The target was a SPRY-associated domain-containing protein from Characoidei, possibly just one domain of it: GQRLNWHVFLNKIGCAFSFCRLVSCNLGEKTCGSLGLVLKLENSSLKELDLSNNDLQDSGVELLSAGLKSSHCKLQILRLSGCMVTEKGCSSLASALSVNTSHLKELDLTYNHPGESGEKLLSARLEDPHCSLETLRYKEILNEKIQV

The starting design was a 76-residue minibinder: SRRAMTRAAIRLFKVFKKYHQKMYKETGNPLYKEAAEILQQMIILAEAYVKKETPETRKRIERLLKRLEKVVKKLQ

Backbone model:
């Protein structure tokens, strides 16, 4: 029968919101799951996603990271300032950046808790010639001068 | 599953409605208000569709999607 095709529907909505700025929107893990799904959609056009000042925690970031690994994900800018991310979430993000289909150029993790291990994993992505990452922020002081 | 996909869509409609409400508050641009109103109507219909999938409800959601797409394109 004729049923609603949510995949087509979500793709059209994703295309319409290519600059999604959801700062301080009281977002949690379930929304990160839904956004991760959008990133996986075949015709995803989402290029920039700002989720700053939402209590996403590592579990939310892990769900986003799964979407970032998709070959369909075209995201270039991800801002997660003030999102309660720790070294576990940073490990998930570093893993996503290591797939050869990643387009991510800028990652903002200021006002989070990456720890020494999270900082090392993510800084290695800036130095990896096969990684698209150009700008990494995790301290209030600029780390752009280290980028490759 | 189709139910899981429908629930994910409803969740995103709610998030996008809040975004457009916020942008209307910040900018005064009535297109943001219109988008938020369309999204609210889509939420109501999608929640009804989860309970009872009818062709009438499906067609109404599809028409609202076309209206939303036009409004959002004007905002880009």

The site was a largely hydrophobic face of the target, with Trp6, Phe9, Ile13 and Phe17 along one helix, Ser34 and Leu35 on another, and loops at either end. The binder's first helix lay across it, flanked by the second and third. Every structure and binding outcome here is a prediction, with no measurement behind it. Each mutant was compared with the parent, the best design up to that point. Mutations were always in the binder, and the residues they touched belong to the target.

The first mutant changed Leu12 to Glu. This helix 1 leucine had rested against target Ser34 and Leu35. The predicted grip on the target loosened, and the mutant could not be placed with confidence. Burying a carboxylate beside a leucine probably cost too much.

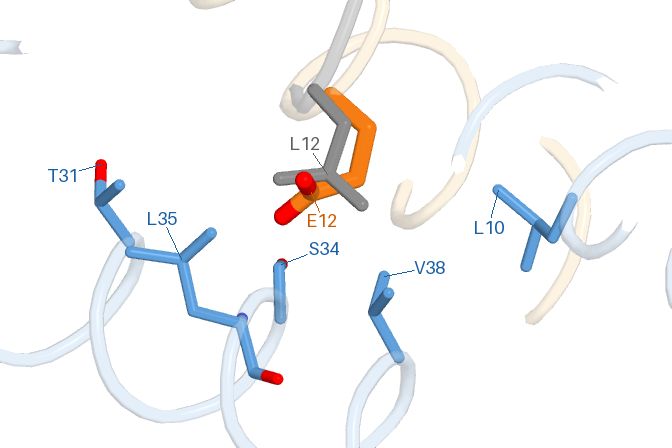
Leu12 to Glu, laid onto the parent's pose near target Leu10, Ser34 and Leu35, with the old side chain gray, the new one orange and target residues blue. Here and below, any dashes link polar atoms that lie close in one sampled model; only those that persist from model to model count as bonds in the text.

Glu69 to Tyr altered a helix 3 residue that only grazed target Lys12. Predicted affinity stood level with the parent's. The tyrosine reached target Ala16, and binder Ile61 met target Trp6, but these additions apparently counted for little.

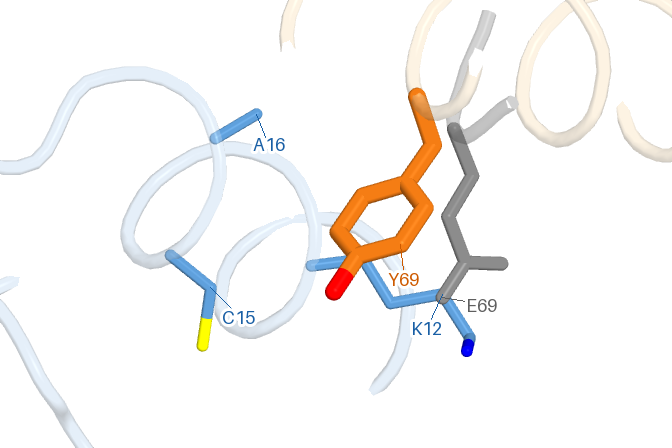
Glu69 to Tyr, with target Lys12, Cys15 and Ala16.

Ala9 to Gly removed a helix 1 methyl group that lay against target Trp6. The computed outcome was flat. Glycine just brushed target Leu10. Binder Phe16 gained target Cys20, while Met5 lost target His7 and both Ile61 and Glu62 lost target Leu4. The methyl seemed dispensable.

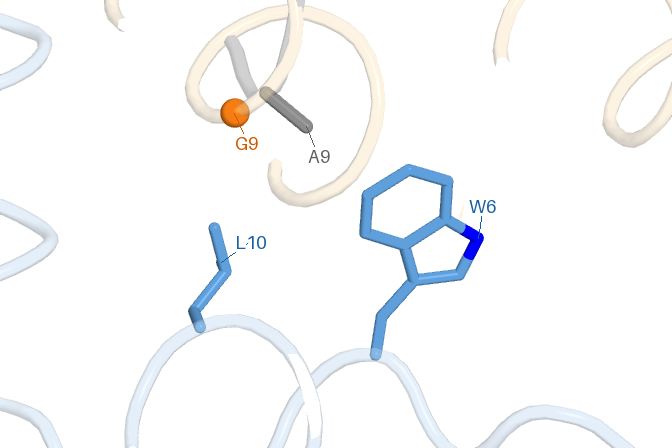
Ala9 to Gly, with target Trp6 and Leu10.

Val72 to Leu enlarged a helix 3 side chain touching target Ala16 and Phe17. It appeared to have no effect on modelled binding. Leucine kept Phe17 but gave up Ala16, and binder Ala46 met target Trp6, perhaps an even exchange of hydrophobic surface.

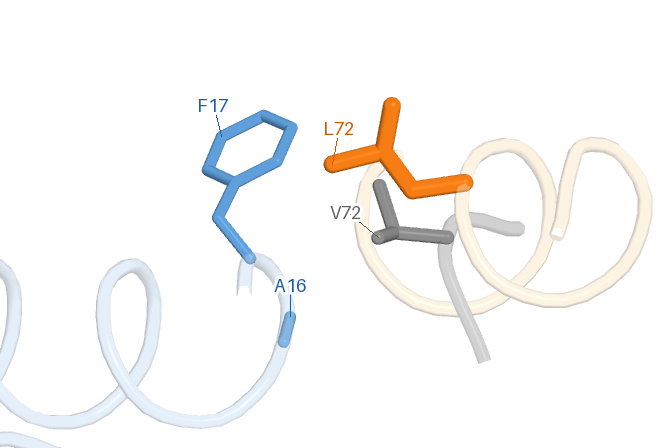
Val72 to Leu, with target Ala16 and Phe17.

The next mutant combined Leu65 to Met and Glu69 to Met in helix 3. The leucine had sat against target Phe9 and Lys12, and the glutamate at the fringe of Lys12. Predicted binding was enhanced, and this became the parent. Met65 kept both partners and added target Ile13, while Met69 settled on target Ala16. Binder Tyr49 gained target Trp6 as Phe13 lost it. Flexible, nonpolar chains plausibly followed the target helix more closely, although neither mutation was tried alone, so neither can take the credit.

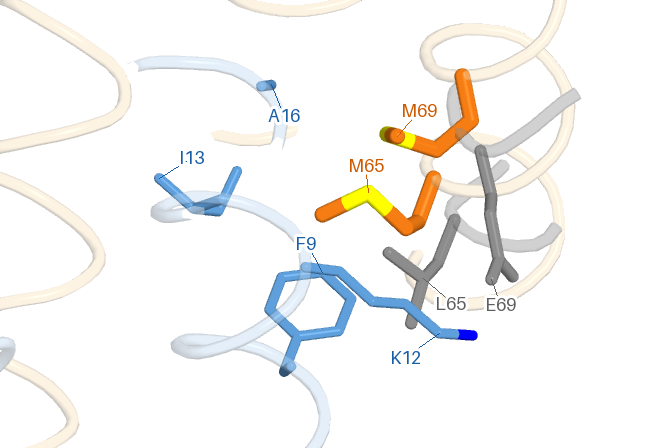
Leu65 to Met and Glu69 to Met, with target Phe9, Lys12, Ile13 and Ala16.

Ala8 to Leu added bulk where helix 1 met target Ser34. The mutant's computed hold on the target weakened. No reliable pose emerged, which suggests that leucine had too little room between the helices.

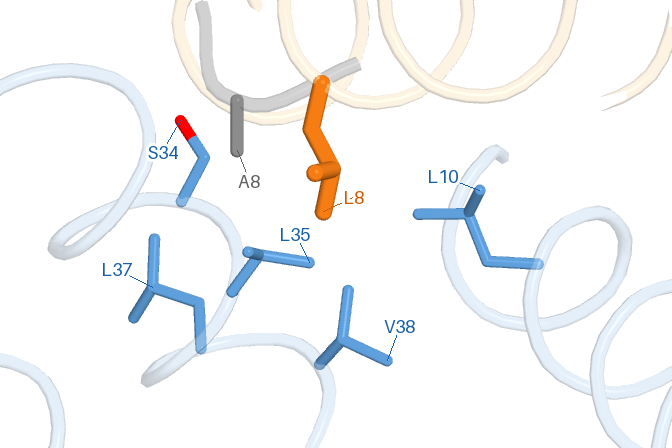
Ala8 to Leu, with target Leu10, Ser34, Leu35, Leu37 and Val38.

Ala8 to Gly instead took away the methyl facing target Ser34. Predicted affinity fell below the parent's. Glycine scarcely reached Ser34, and binder Tyr49 lost target Trp6, though Met69 gained target Lys12. Together, the two mutants implied an alanine-sized space, which leucine overfilled and glycine left empty. Glycine may also have made the helix less stable.

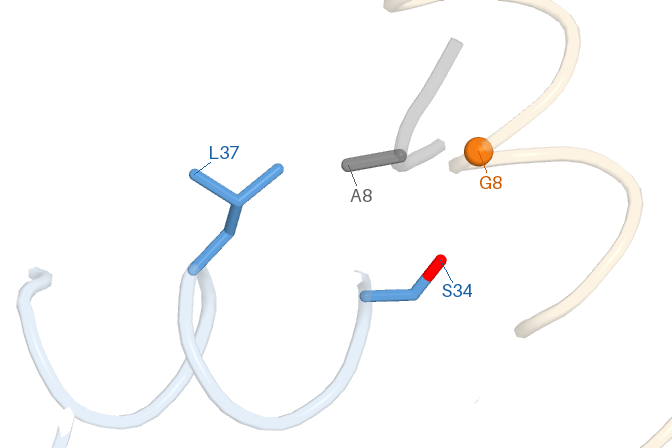
Ala8 to Gly, with target Ser34 and Leu37.

Phe13 to Met replaced a helix 1 ring lying against target Phe9 and Ile13. The computed outcome was strongly positive for binding, and the mutation was carried forward. Methionine touched the same residues, so its own contacts did not explain the gain. Nearby, binder Ala8 picked up target Leu10, Val15 traded target Leu22 for Phe17, and Tyr19 lost target Arg21. Removing the rigid ring may have let the helix seat better.

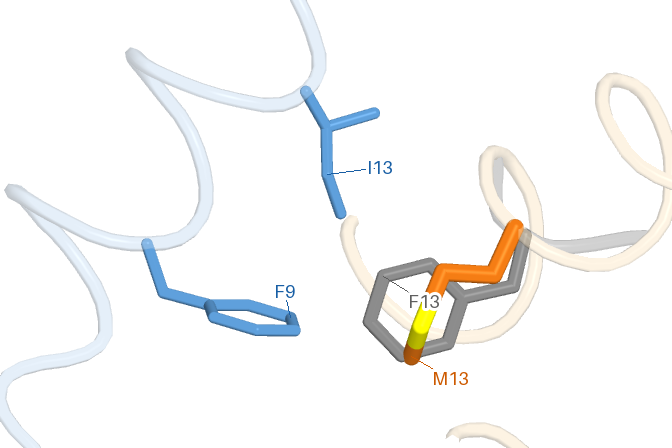
Phe13 to Met, with target Phe9 and Ile13.

Arg2 to Ala shortened a residue at the start of helix 1 that lay along target Arg3 and Trp6, close to the positive charge of Arg3. It appeared to impair modelled binding. Alanine made no lasting contact, so the lost packing probably outweighed any relief from charge repulsion.

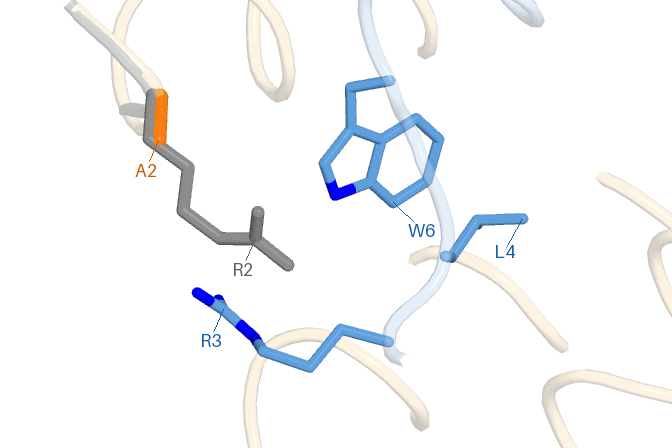
Arg2 to Ala, with target Arg3, Leu4 and Trp6.

Arg2 to Ile put a branched hydrophobic residue in the same spot by target Arg3 and Trp6. Predicted binding was diminished. Isoleucine only skimmed both, and binder Ala8 lost target Leu10, although Arg11 gained a hydrogen bond to target Ser34. Both replacements seemed to lack arginine's reach. Its flat guanidinium group can also stack against aromatic rings and even other arginines.

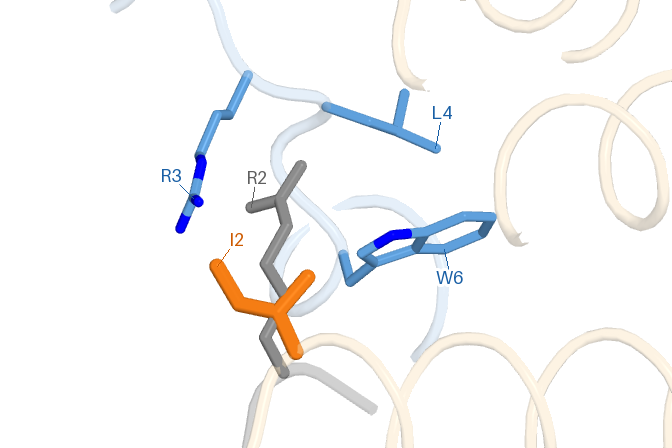
Arg2 to Ile, with target Arg3, Leu4 and Trp6.

Thr6 to Arg changed a helix 1 residue that both touched and hydrogen-bonded to target Trp6. The predicted grip tightened, making this the new parent. Arginine lay against the tryptophan without that hydrogen bond. Binder Arg2 gained a hydrogen bond to the backbone of target Leu4, and Ala9 reached target Leu10, while Leu12 lost target Ile13. A cation–π interaction with Trp6 may have helped, as may arginine's greater preference for helices.

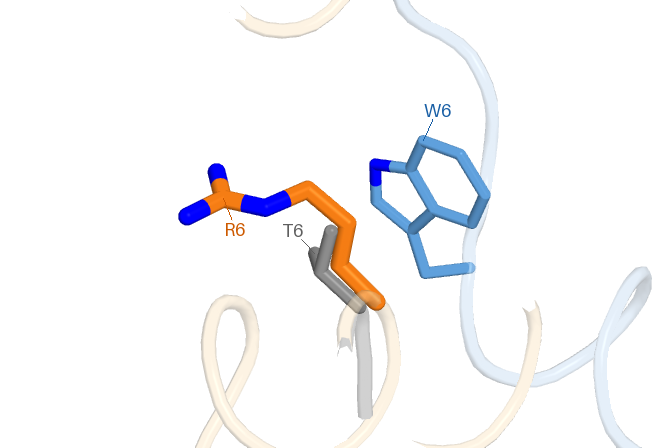
Thr6 to Arg, with target Trp6.

Met13 to Leu revisited the position against target Phe9 and Ile13. Expected affinity matched the parent's. Leucine kept both contacts, suggesting that the earlier gain came from swapping a ring for a medium-sized aliphatic chain and did not require methionine itself.

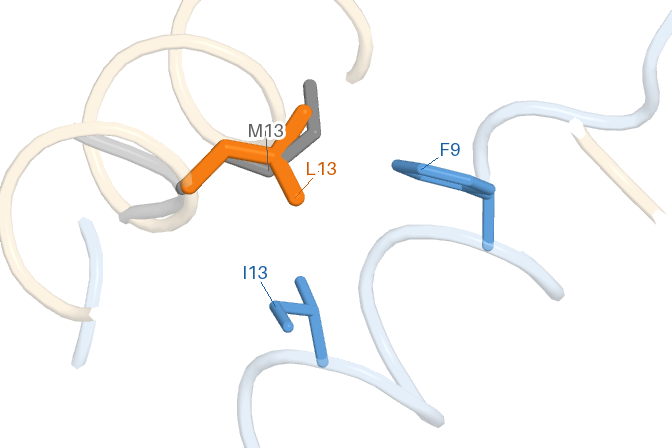
Met13 to Leu, with target Phe9 and Ile13.

Met42 to Asp introduced a charge where helix 2 touched target Phe9. The computed comparison with the parent came out even. Aspartate made only glancing contact, so this position probably contributed little and left the charge access to water.

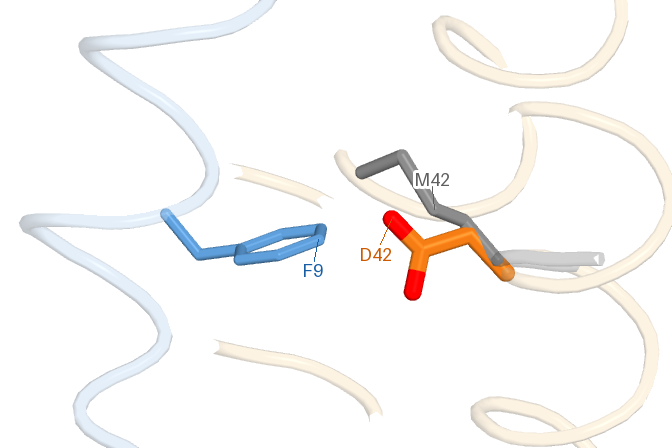
Met42 to Asp, with target Phe9.

Tyr49 to Phe removed the hydroxyl from a helix 2 residue that leaned on target Leu4 and Trp6 and hydrogen-bonded to the Leu4 backbone. Modelled binding appeared unaffected. The ring kept its packing. Binder Glu53 exchanged its salt bridge with target Arg3 for packing there and a hydrogen bond to the Leu4 backbone, possibly standing in for the hydroxyl. Binder Val15 also regained target Leu22.

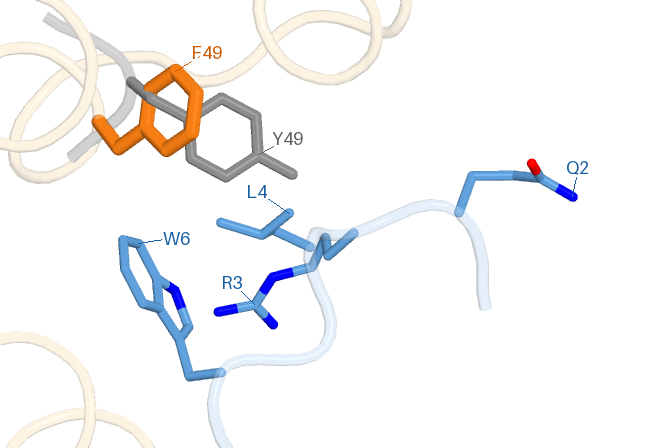
Tyr49 to Phe, with target Gln2, Arg3, Leu4 and Trp6.

Arg11 to Leu was paired with Ile61 to Gln. The helix 1 arginine had lain against the similarly charged target Lys30, and the helix 3 isoleucine against target Leu4 and Phe9. Predicted binding was reduced. Leu11 touched Lys30 and Thr31, and Gln61 kept the isoleucine's partners, but binder Tyr49 lost its hydrogen bond to target Leu4 and Glu53 its salt bridge to target Arg3. A polar amide may have suited that hydrophobic patch poorly, though the two mutations were never separated.

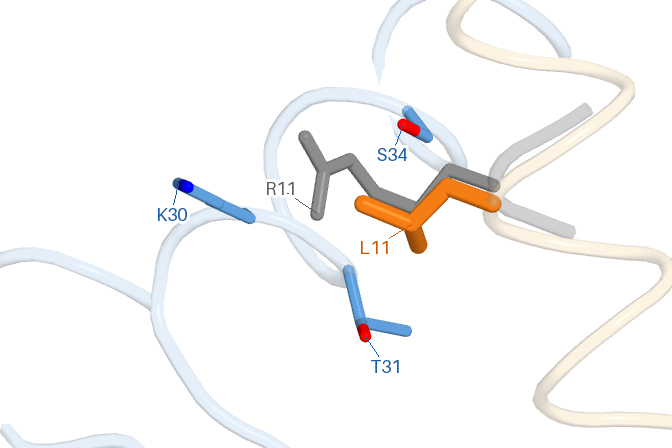
Arg11 to Leu, with target Lys30, Thr31 and Ser34.

Met5 to Arg changed a helix 1 residue touching target Trp6, His7, Leu10 and Leu41. The predicted grip neither tightened nor loosened. Arginine kept all but Leu41, presumably because its aliphatic stem could substitute for methionine.

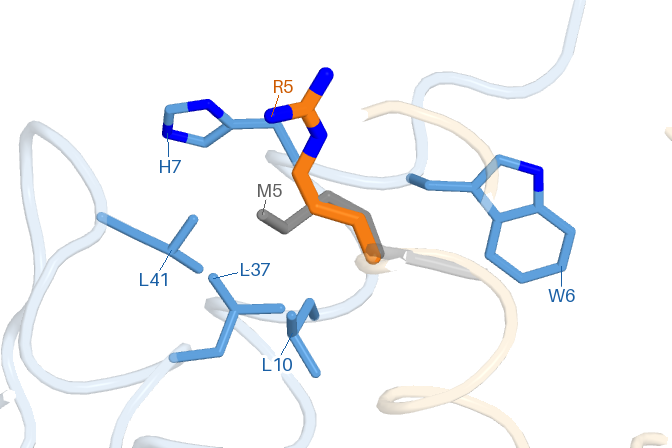
Met5 to Arg, with target Trp6, His7, Leu10, Leu37 and Leu41.

The best design overall carried Thr6 to Arg, Phe13 to Met, Leu65 to Met and Glu69 to Met. It had a confidently modelled interface and was predicted to bind far better than the starting design: SRRAMRRAAIRLMKVFKKYHQKMYKETGNPLYKEAAEILQQMIILAEAYVKKETPETRKRIERLMKRLMKVVKKLQ

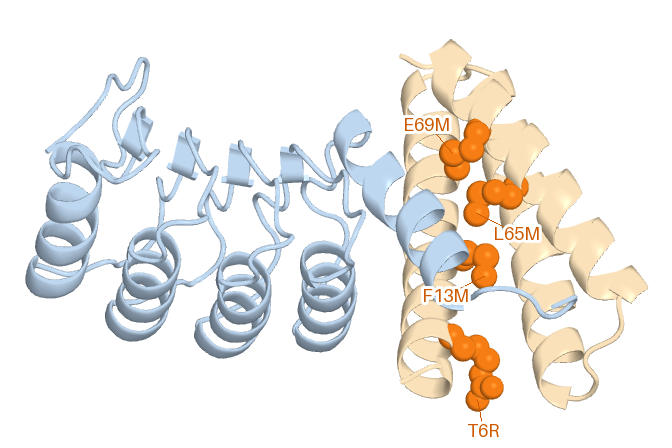
The whole final complex, with the target pale blue, the binder pale orange and the side chains that differ from the start as orange spheres.

For this target, the predictions favored a closely fitted hydrophobic center on binder helix 1. That meant alanine at position 8 against target Leu10 and Ser34, leucine at 12 against Phe17, Ser34 and Leu35, and methionine or leucine at 13 against Phe9 and Ile13. They also favored arginines at binder positions 2 and 6 around target Trp6, even with target Arg3 nearby. On helix 3, methionines at 65 and 69 were favored as a pair, although only Met65 kept a clear contact in the final model. Binder positions 5, 9, 42 and 72 tolerated the substitutions tried, and either aromatic residue served at 49.

The predictions argued against glutamate at binder position 12, leucine or glycine at 8, phenylalanine at 13, shorter nonpolar side chains at 2, and leucine at 11 combined with glutamine at 61.